# Nanobody mutants against the ribonuclease P protein of Limosilactobacillus fermentum

A histidine projecting from a helix lay at the center of the site modelled on the ribonuclease P protein component of *Limosilactobacillus fermentum*. This protein belongs to the enzyme that removes the 5′ leader from precursor tRNAs. All structures and outcomes below were predicted computationally, and none was tested by experiment.

Target sequence: MKKSYRIKKESDFQRVFETHNSVANHKFVIYQMQKPNQPHFRVGISVGKKVGNAVQRGWVKRRIRQTLLEVKPELKQDVDFLVIARKSAADLSMKEIKKNLVHALTLAHLFEEK

Starting nanobody (VHH): DVQLVESGGGLVQAGGSLRLSCAASGFTFSDYWMYWGRQAPGKGREWVSGVSDSGDNIAYASSVKGRFTISRDNAKNTLYLQMNNLKPEDTALYYCARQALIFGRDVIRSLIHWGQGTQVTVSS

Residues are numbered sequentially along each chain, not by an antibody scheme. In the starting model, binder W33 and Y35 of CDR1 both rested against that histidine, target H103. Binder framework residue W47 covered target T106, L107 and H109, while CDR2 met the target loop at N25 and H26. CDR3 reached from target T106 and V102 to E70 and V71 on another helix. Each mutant was made from, and compared with, the best design so far.

## CDR1 and its neighbors along the target's H103 helix

The Y35S mutant scored below the starting design. Binder Y35 had lain against target H103, T106 and L107, a patch well suited to a broad aromatic ring. Serine retained a hydroxyl but probably could not span this surface, and the mutant could not be placed reliably on the target.

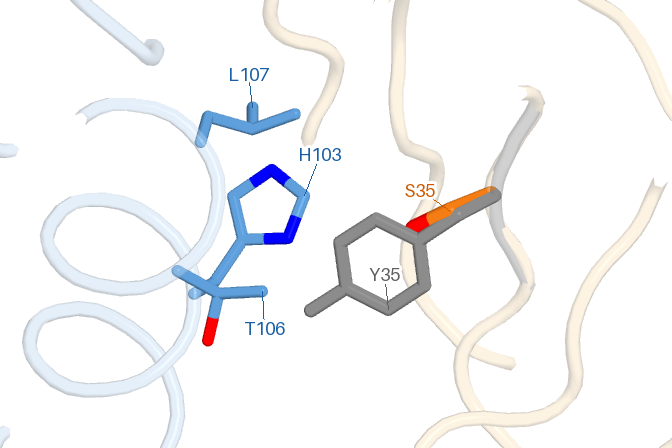
Y35S laid onto the earlier design's pose, with the old side chain in gray, the new one in orange and target H103, T106 and L107 in blue. Each close-up shows one of several predicted models, with close polar atoms joined by dashes; the description keeps to bonds found in a majority of the models.

With Y35Q, predicted affinity decreased. Glutamine reaches farther than serine, but its flexible, polar side chain was presumably a poor substitute for a ring against target H103 and L107. No well-defined complex emerged.

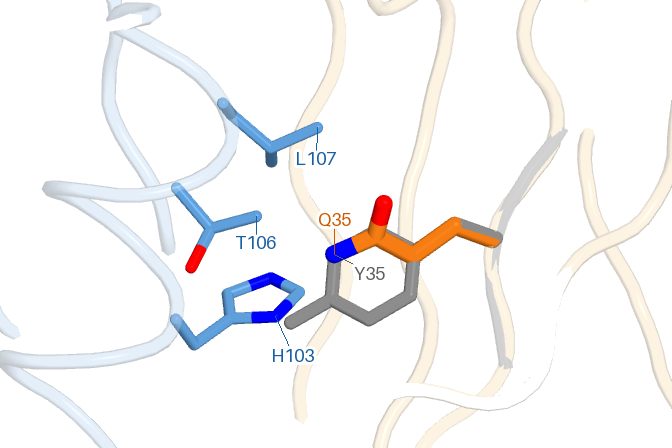
Y35Q superimposed on the earlier pose, beside target H103, T106 and L107.

D53W, in CDR2, was computed to be unfavorable. Binder D53 had made no consistent contact with the target, and the mutant's placement was uncertain, so the contacts did not explain the result.

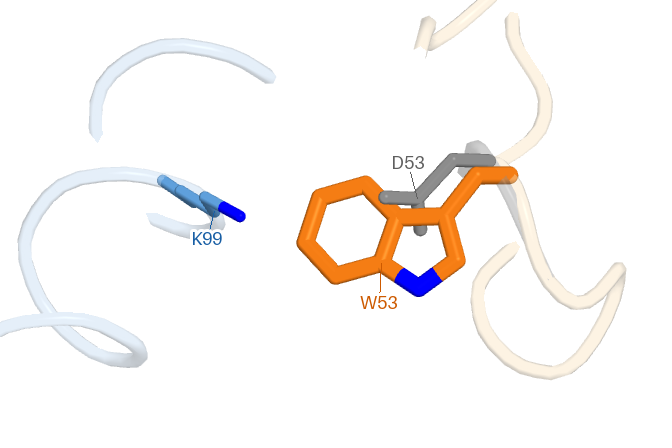
D53W laid onto the earlier pose, near target K99.

The double mutant D53E + Q99Y scored below the starting design. Binder Q99, in CDR3, had formed a hydrogen bond with target T106, whereas D53 had no steady partner. A tyrosine may have been too bulky beside the helix, but the mutant had no dependable pose and neither mutation was tested alone.

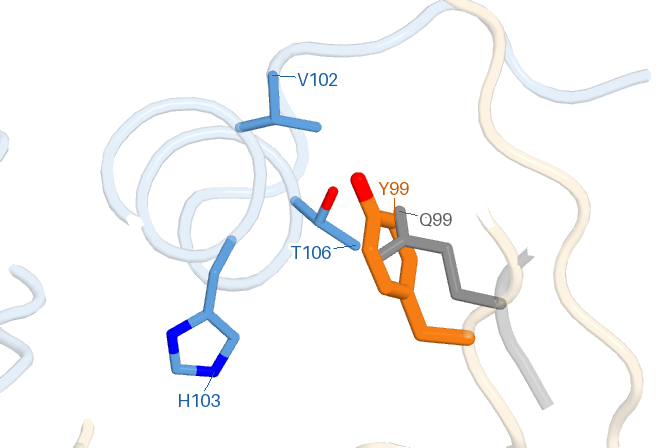
Q99Y with target V102, H103 and T106.

## CDR3 near target E70

Predicted affinity increased with D106G. This CDR3 residue only grazed target E70, both as aspartate and as glycine, so no new contact accounted for the gain. Removing a negative charge near the glutamate may have eased repulsion, or glycine may have let the loop bend more comfortably. D106G was carried forward.

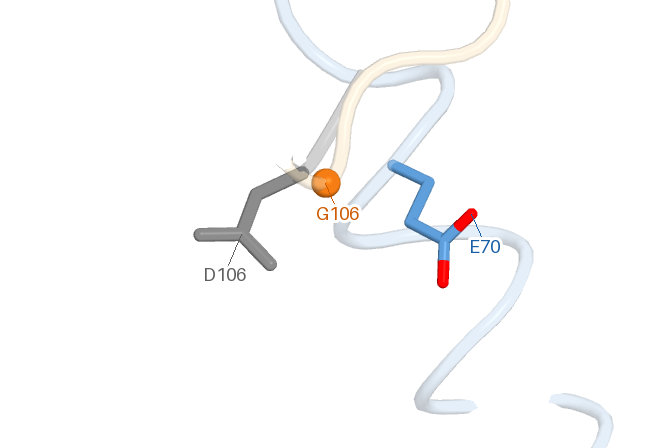
D106G beside target E70.

## The helix face from target K98 to L107

Y35Q, now made in the D106G background, scored far below the best design so far. Here binder Y35 had formed a hydrogen bond with target H103 as well as lying against H103, T106 and L107. The glutamine mutant again lacked a reliable pose, suggesting that the capacity to form hydrogen bonds could not replace the tyrosine's shape.

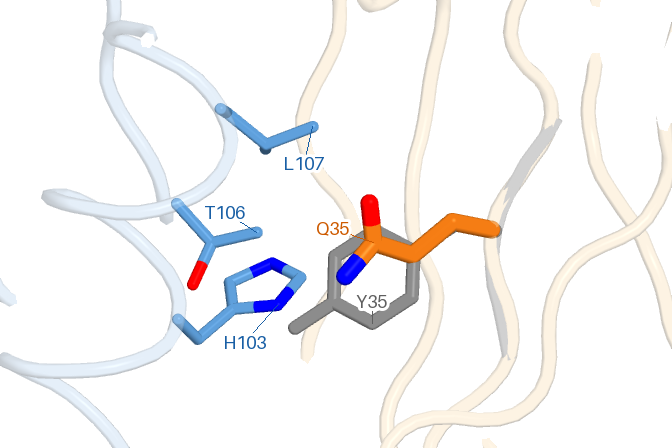
Y35Q overlaid on the earlier design's pose, with target H103, T106 and L107.

Q99L + L101I, both in CDR3, was computed to be strongly unfavorable. Binder Q99 had supplied the hydrogen bond to target T106, and binder L101 had rested against target K99 and V102. The pair removed a polar group and moved a side-chain branch closer to the backbone. With no trustworthy model of the complex, these effects could not be separated.

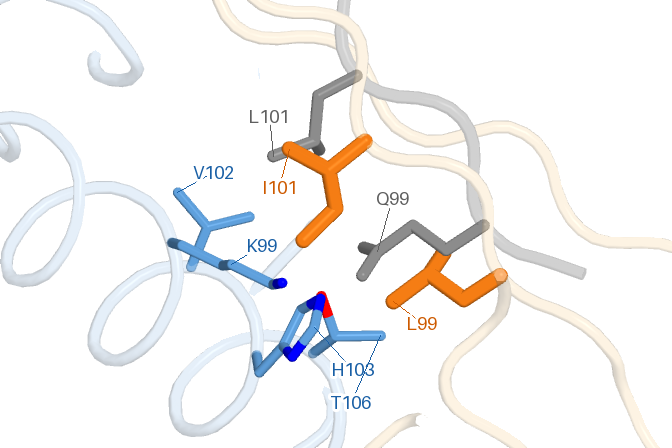
Q99L + L101I with target K99, V102, H103 and T106.

For Y35S + I108W, predicted affinity decreased sharply, and the binding mode was unresolved. Binder I108 had nestled among target E70, V71 and K98, its backbone hydrogen-bonded to that of E70. Tryptophan may have crowded this spot, but Y35S had already been unfavorable alone, so the share due to I108W was unknown.

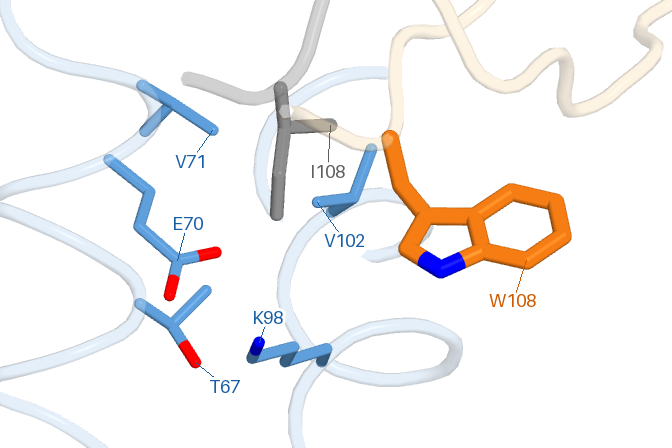
I108W among target T67, E70, V71, K98 and V102.

G50I, in CDR2, scored far below the best design so far. Binder G50 had made only marginal contact with target H103 and L107, and the isoleucine mutant could not be positioned with confidence. The glycine probably left room for the target helix and neighboring binder side chains, room that a branched residue would have taken up.

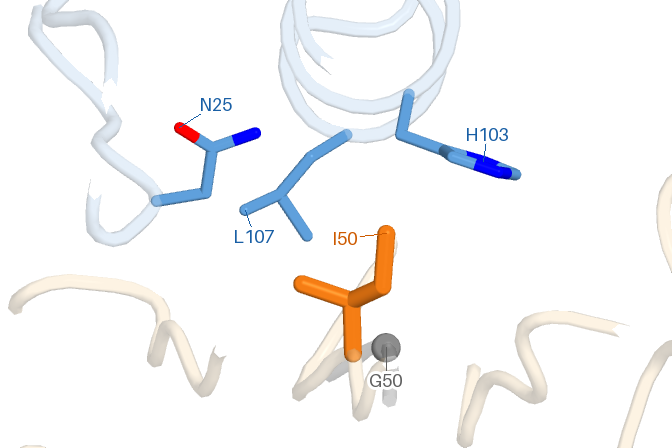
G50I with target N25, H103 and L107.

A large decrease in predicted affinity followed Q99K. The neutral amide that had bonded to target T106 gave way to a longer, charged side chain, and no clear pose remained. Partly burying a charge near hydrophobic target residues such as V102 may have been costly.

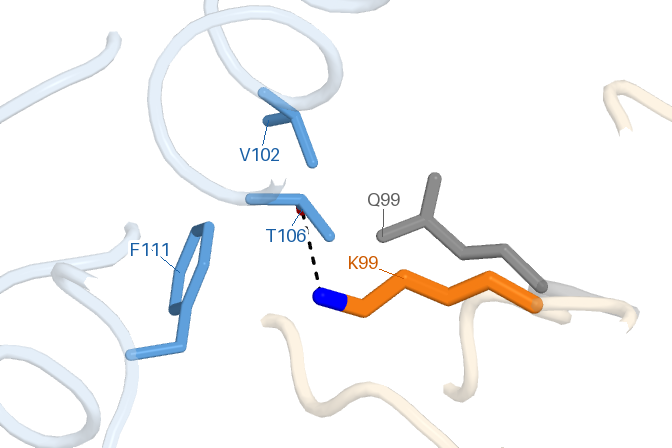
Q99K near target V102, T106 and F111.

Y35N + L101Y was computed to be highly unfavorable. It removed the binder's ring from target H103, T106 and L107 and enlarged the residue that had lain against target K99 and V102. The mutant's orientation was uncertain. Loss of Y35 was a plausible cause, leaving the effect of L101Y undetermined.

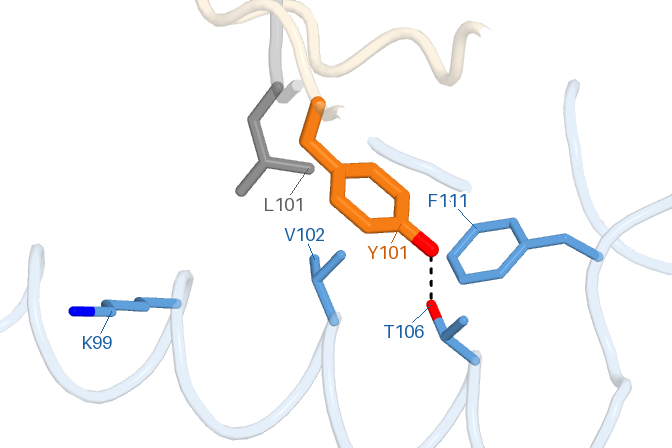
L101Y with target K99, V102, T106 and F111.

## CDR3 and the target's C-terminal loop

V107S + S110R, both in CDR3, scored far above the best design so far. Binder S110 had lacked a steady partner, whereas R110 lay against target V102 and F111 and formed a salt bridge with target E113. Arginine suited this surface, offering an aliphatic stem to the hydrophobic residues and a positive tip to the glutamate. Binder W47 also gained packing and a hydrogen bond with target E113, while losing its bond to the backbone of target T106.

Binder residue 107 only brushed target E70, before and after. The contacts therefore pointed to S110R, although no mutant isolated it. Both mutations were carried forward alongside D106G.

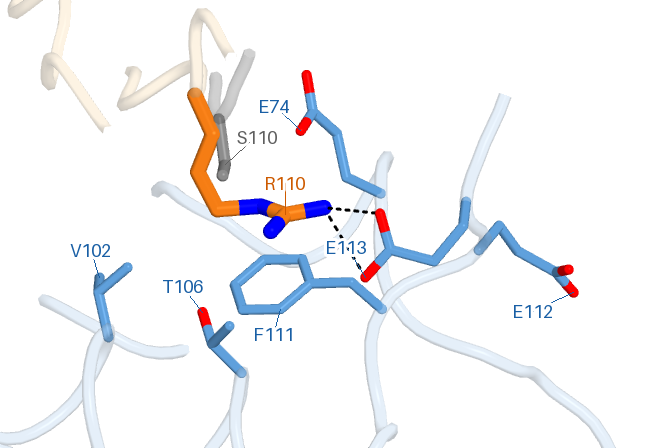
S110R with target E74, V102, T106, F111, E112 and E113.

## CDR2 at the target's H26 loop

With N57L, predicted affinity decreased greatly. Binder N57 had sat against target N25 and H26, forming hydrogen bonds with the H26 backbone and with target N100. The leucine side chain could form neither and only skimmed target H26, K27 and N100. Elsewhere, binder D56 lost its backbone hydrogen bond to target H26, and binder A59 and W47 lost their packing against target L107 and E113, respectively. A polar side chain at position 57 thus appeared to help seat the wider interface.

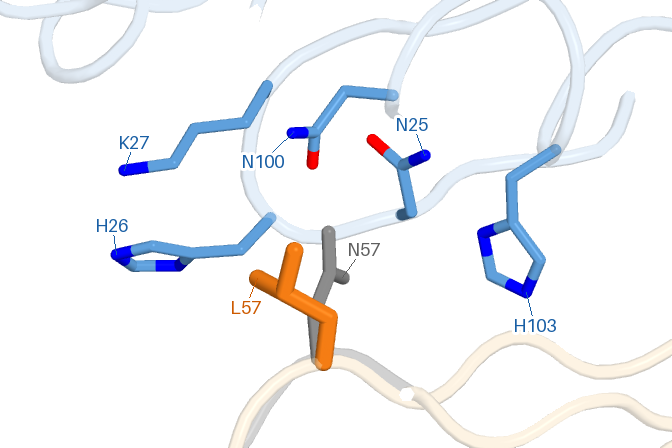
N57L with target N25, H26, K27, N100 and H103.

## CDR1 and CDR3 around target H103 and T106

The CDR1 mutant W33I + Y35H scored far below the best design so far. Binder W33 had covered target K99, N100 and H103, and Y35 had continued that cover to T106 and L107. No reliable complex was obtained. Isoleucine remained hydrophobic and histidine aromatic, but both were smaller and probably covered less of the helix. Their individual effects were not resolved.

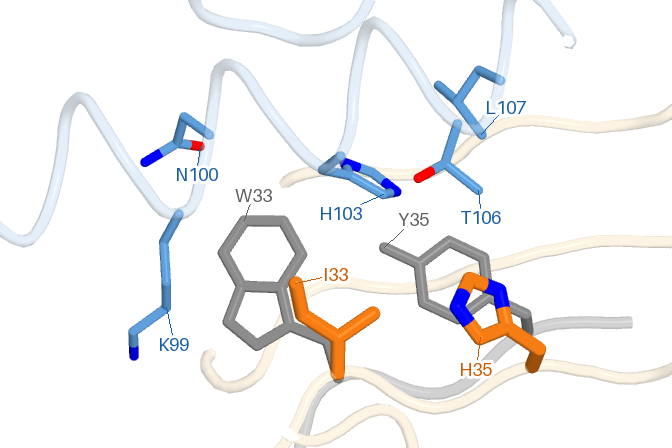
W33I + Y35H with target K99, N100, H103, T106 and L107.

Q99L on its own was computed to be favorable. Leucine gave up the glutamine's hydrogen bond to target T106 and made only light contact there, but binder R110 now bonded to T106 instead. Binder D56 lost its backbone hydrogen bond to target H26. With arginine satisfying the threonine hydroxyl, a moderately sized nonpolar residue may have suited position 99. The earlier Q99L + L101I mutant had both lacked R110 and altered L101, and either difference could explain the contrast. Q99L was carried forward.

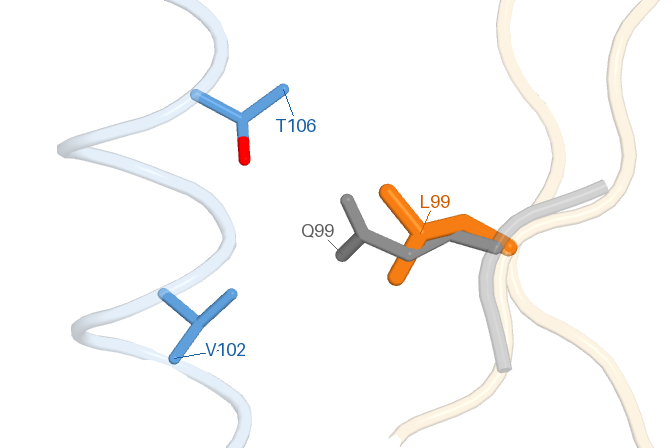
Q99L beside target V102 and T106.

Predicted affinity decreased steeply with Y35R + S107N. Binder Y35 had been hydrogen-bonded to target H103 and in close contact with H103 and L107, while binder S107 had scarcely reached target E70. The mutant had no well-supported pose. Replacing the ring with a flexible, charged chain was the likelier cause, in line with the other mutations at position 35, although S107N may have contributed.

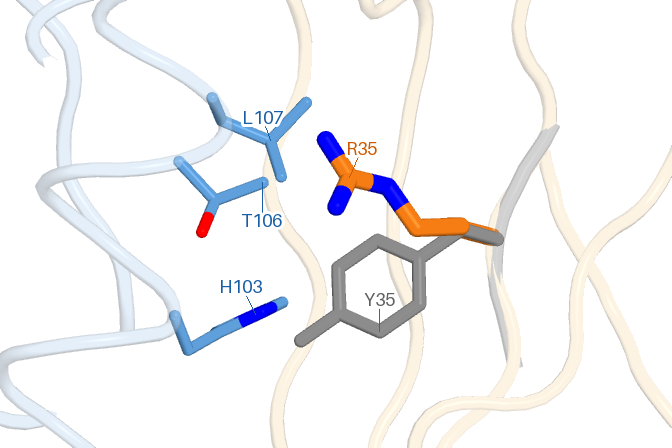
Y35R laid onto the earlier pose, with target H103, T106 and L107.

## CDR2 beside target H26 and K27

N57D scored about level with the best design so far. Like asparagine, aspartate lay against target H26 and bonded to its backbone. It lost the hydrogen bond to target N100 but gained a salt bridge with target K27 and contact with N25. Binder L99 settled against target T106, while binder A59 lost its packing with target L107. These changes apparently balanced, and the mutation was not retained. Together with N57L, the result suggested that a short polar side chain able to bond to the target loop's backbone mattered more than its charge.

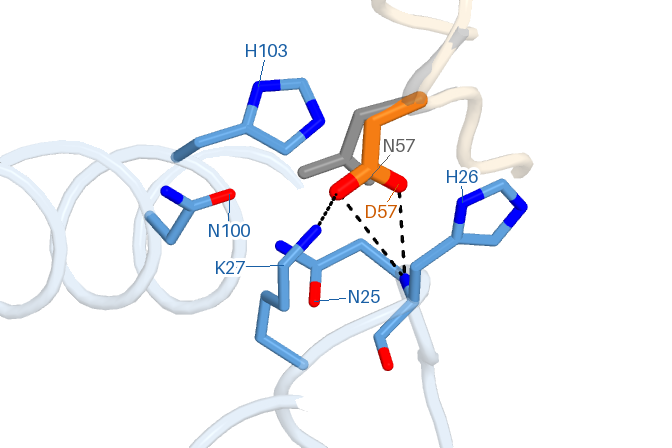
N57D with target N25, H26, K27, N100 and H103.

## The interface as a whole

The best design overall carried Q99L + D106G + V107S + S110R, all in CDR3. It scored far above the starting design, and its interface was predicted with confidence.

Final sequence: DVQLVESGGGLVQAGGSLRLSCAASGFTFSDYWMYWGRQAPGKGREWVSGVSDSGDNIAYASSVKGRFTISRDNAKNTLYLQMNNLKPEDTALYYCARLALIFGRGSIRRLIHWGQGTQVTVSS

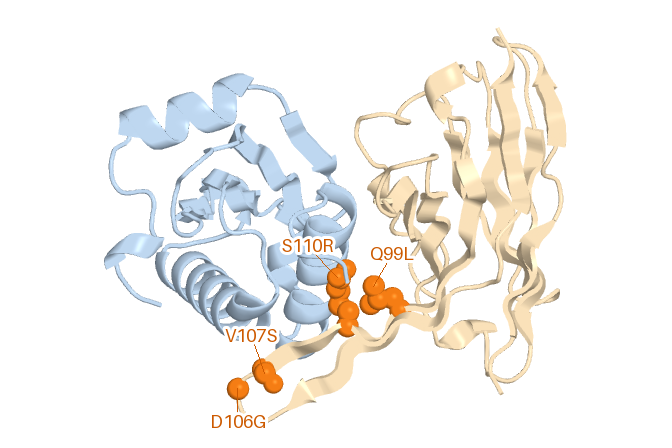
The whole final complex, with the target in pale blue, the binder in pale orange and the side chains that differ from the start as orange spheres.

The predictions favored large aromatic residues along the target's H103 helix: binder W33 against K99, N100 and H103, binder Y35 against H103 and L107, and binder W47 against T106, L107 and the following loop. Support was strongest for Y35, since every mutant that replaced it scored lower; W33 was changed only in a pair, and W47 never. Hydrophobic CDR3 residues extended this surface, with binder L101 on target K99 and V102, binder F103 on target K98, and binder I108 on target E70, V71 and K98.

At the edges, the predictions favored asparagine or aspartate at binder position 57, bonded to the backbone of target H26. They also favored arginine at binder position 110, introduced together with S107, where it linked target V102, T106, F111 and E113. Glycine was preferred to aspartate at binder position 106, near target E70, and leucine to glutamine at position 99 when R110 was present.

The binder changes to avoid, by the same predictions, were smaller or charged replacements for Y35, bulky residues at positions 50 and 53, leucine at 57 and lysine at 99. Tyrosine at 99, isoleucine or tyrosine at 101 and tryptophan at 108 appeared only in unfavorable pairs, so the case against them was weaker.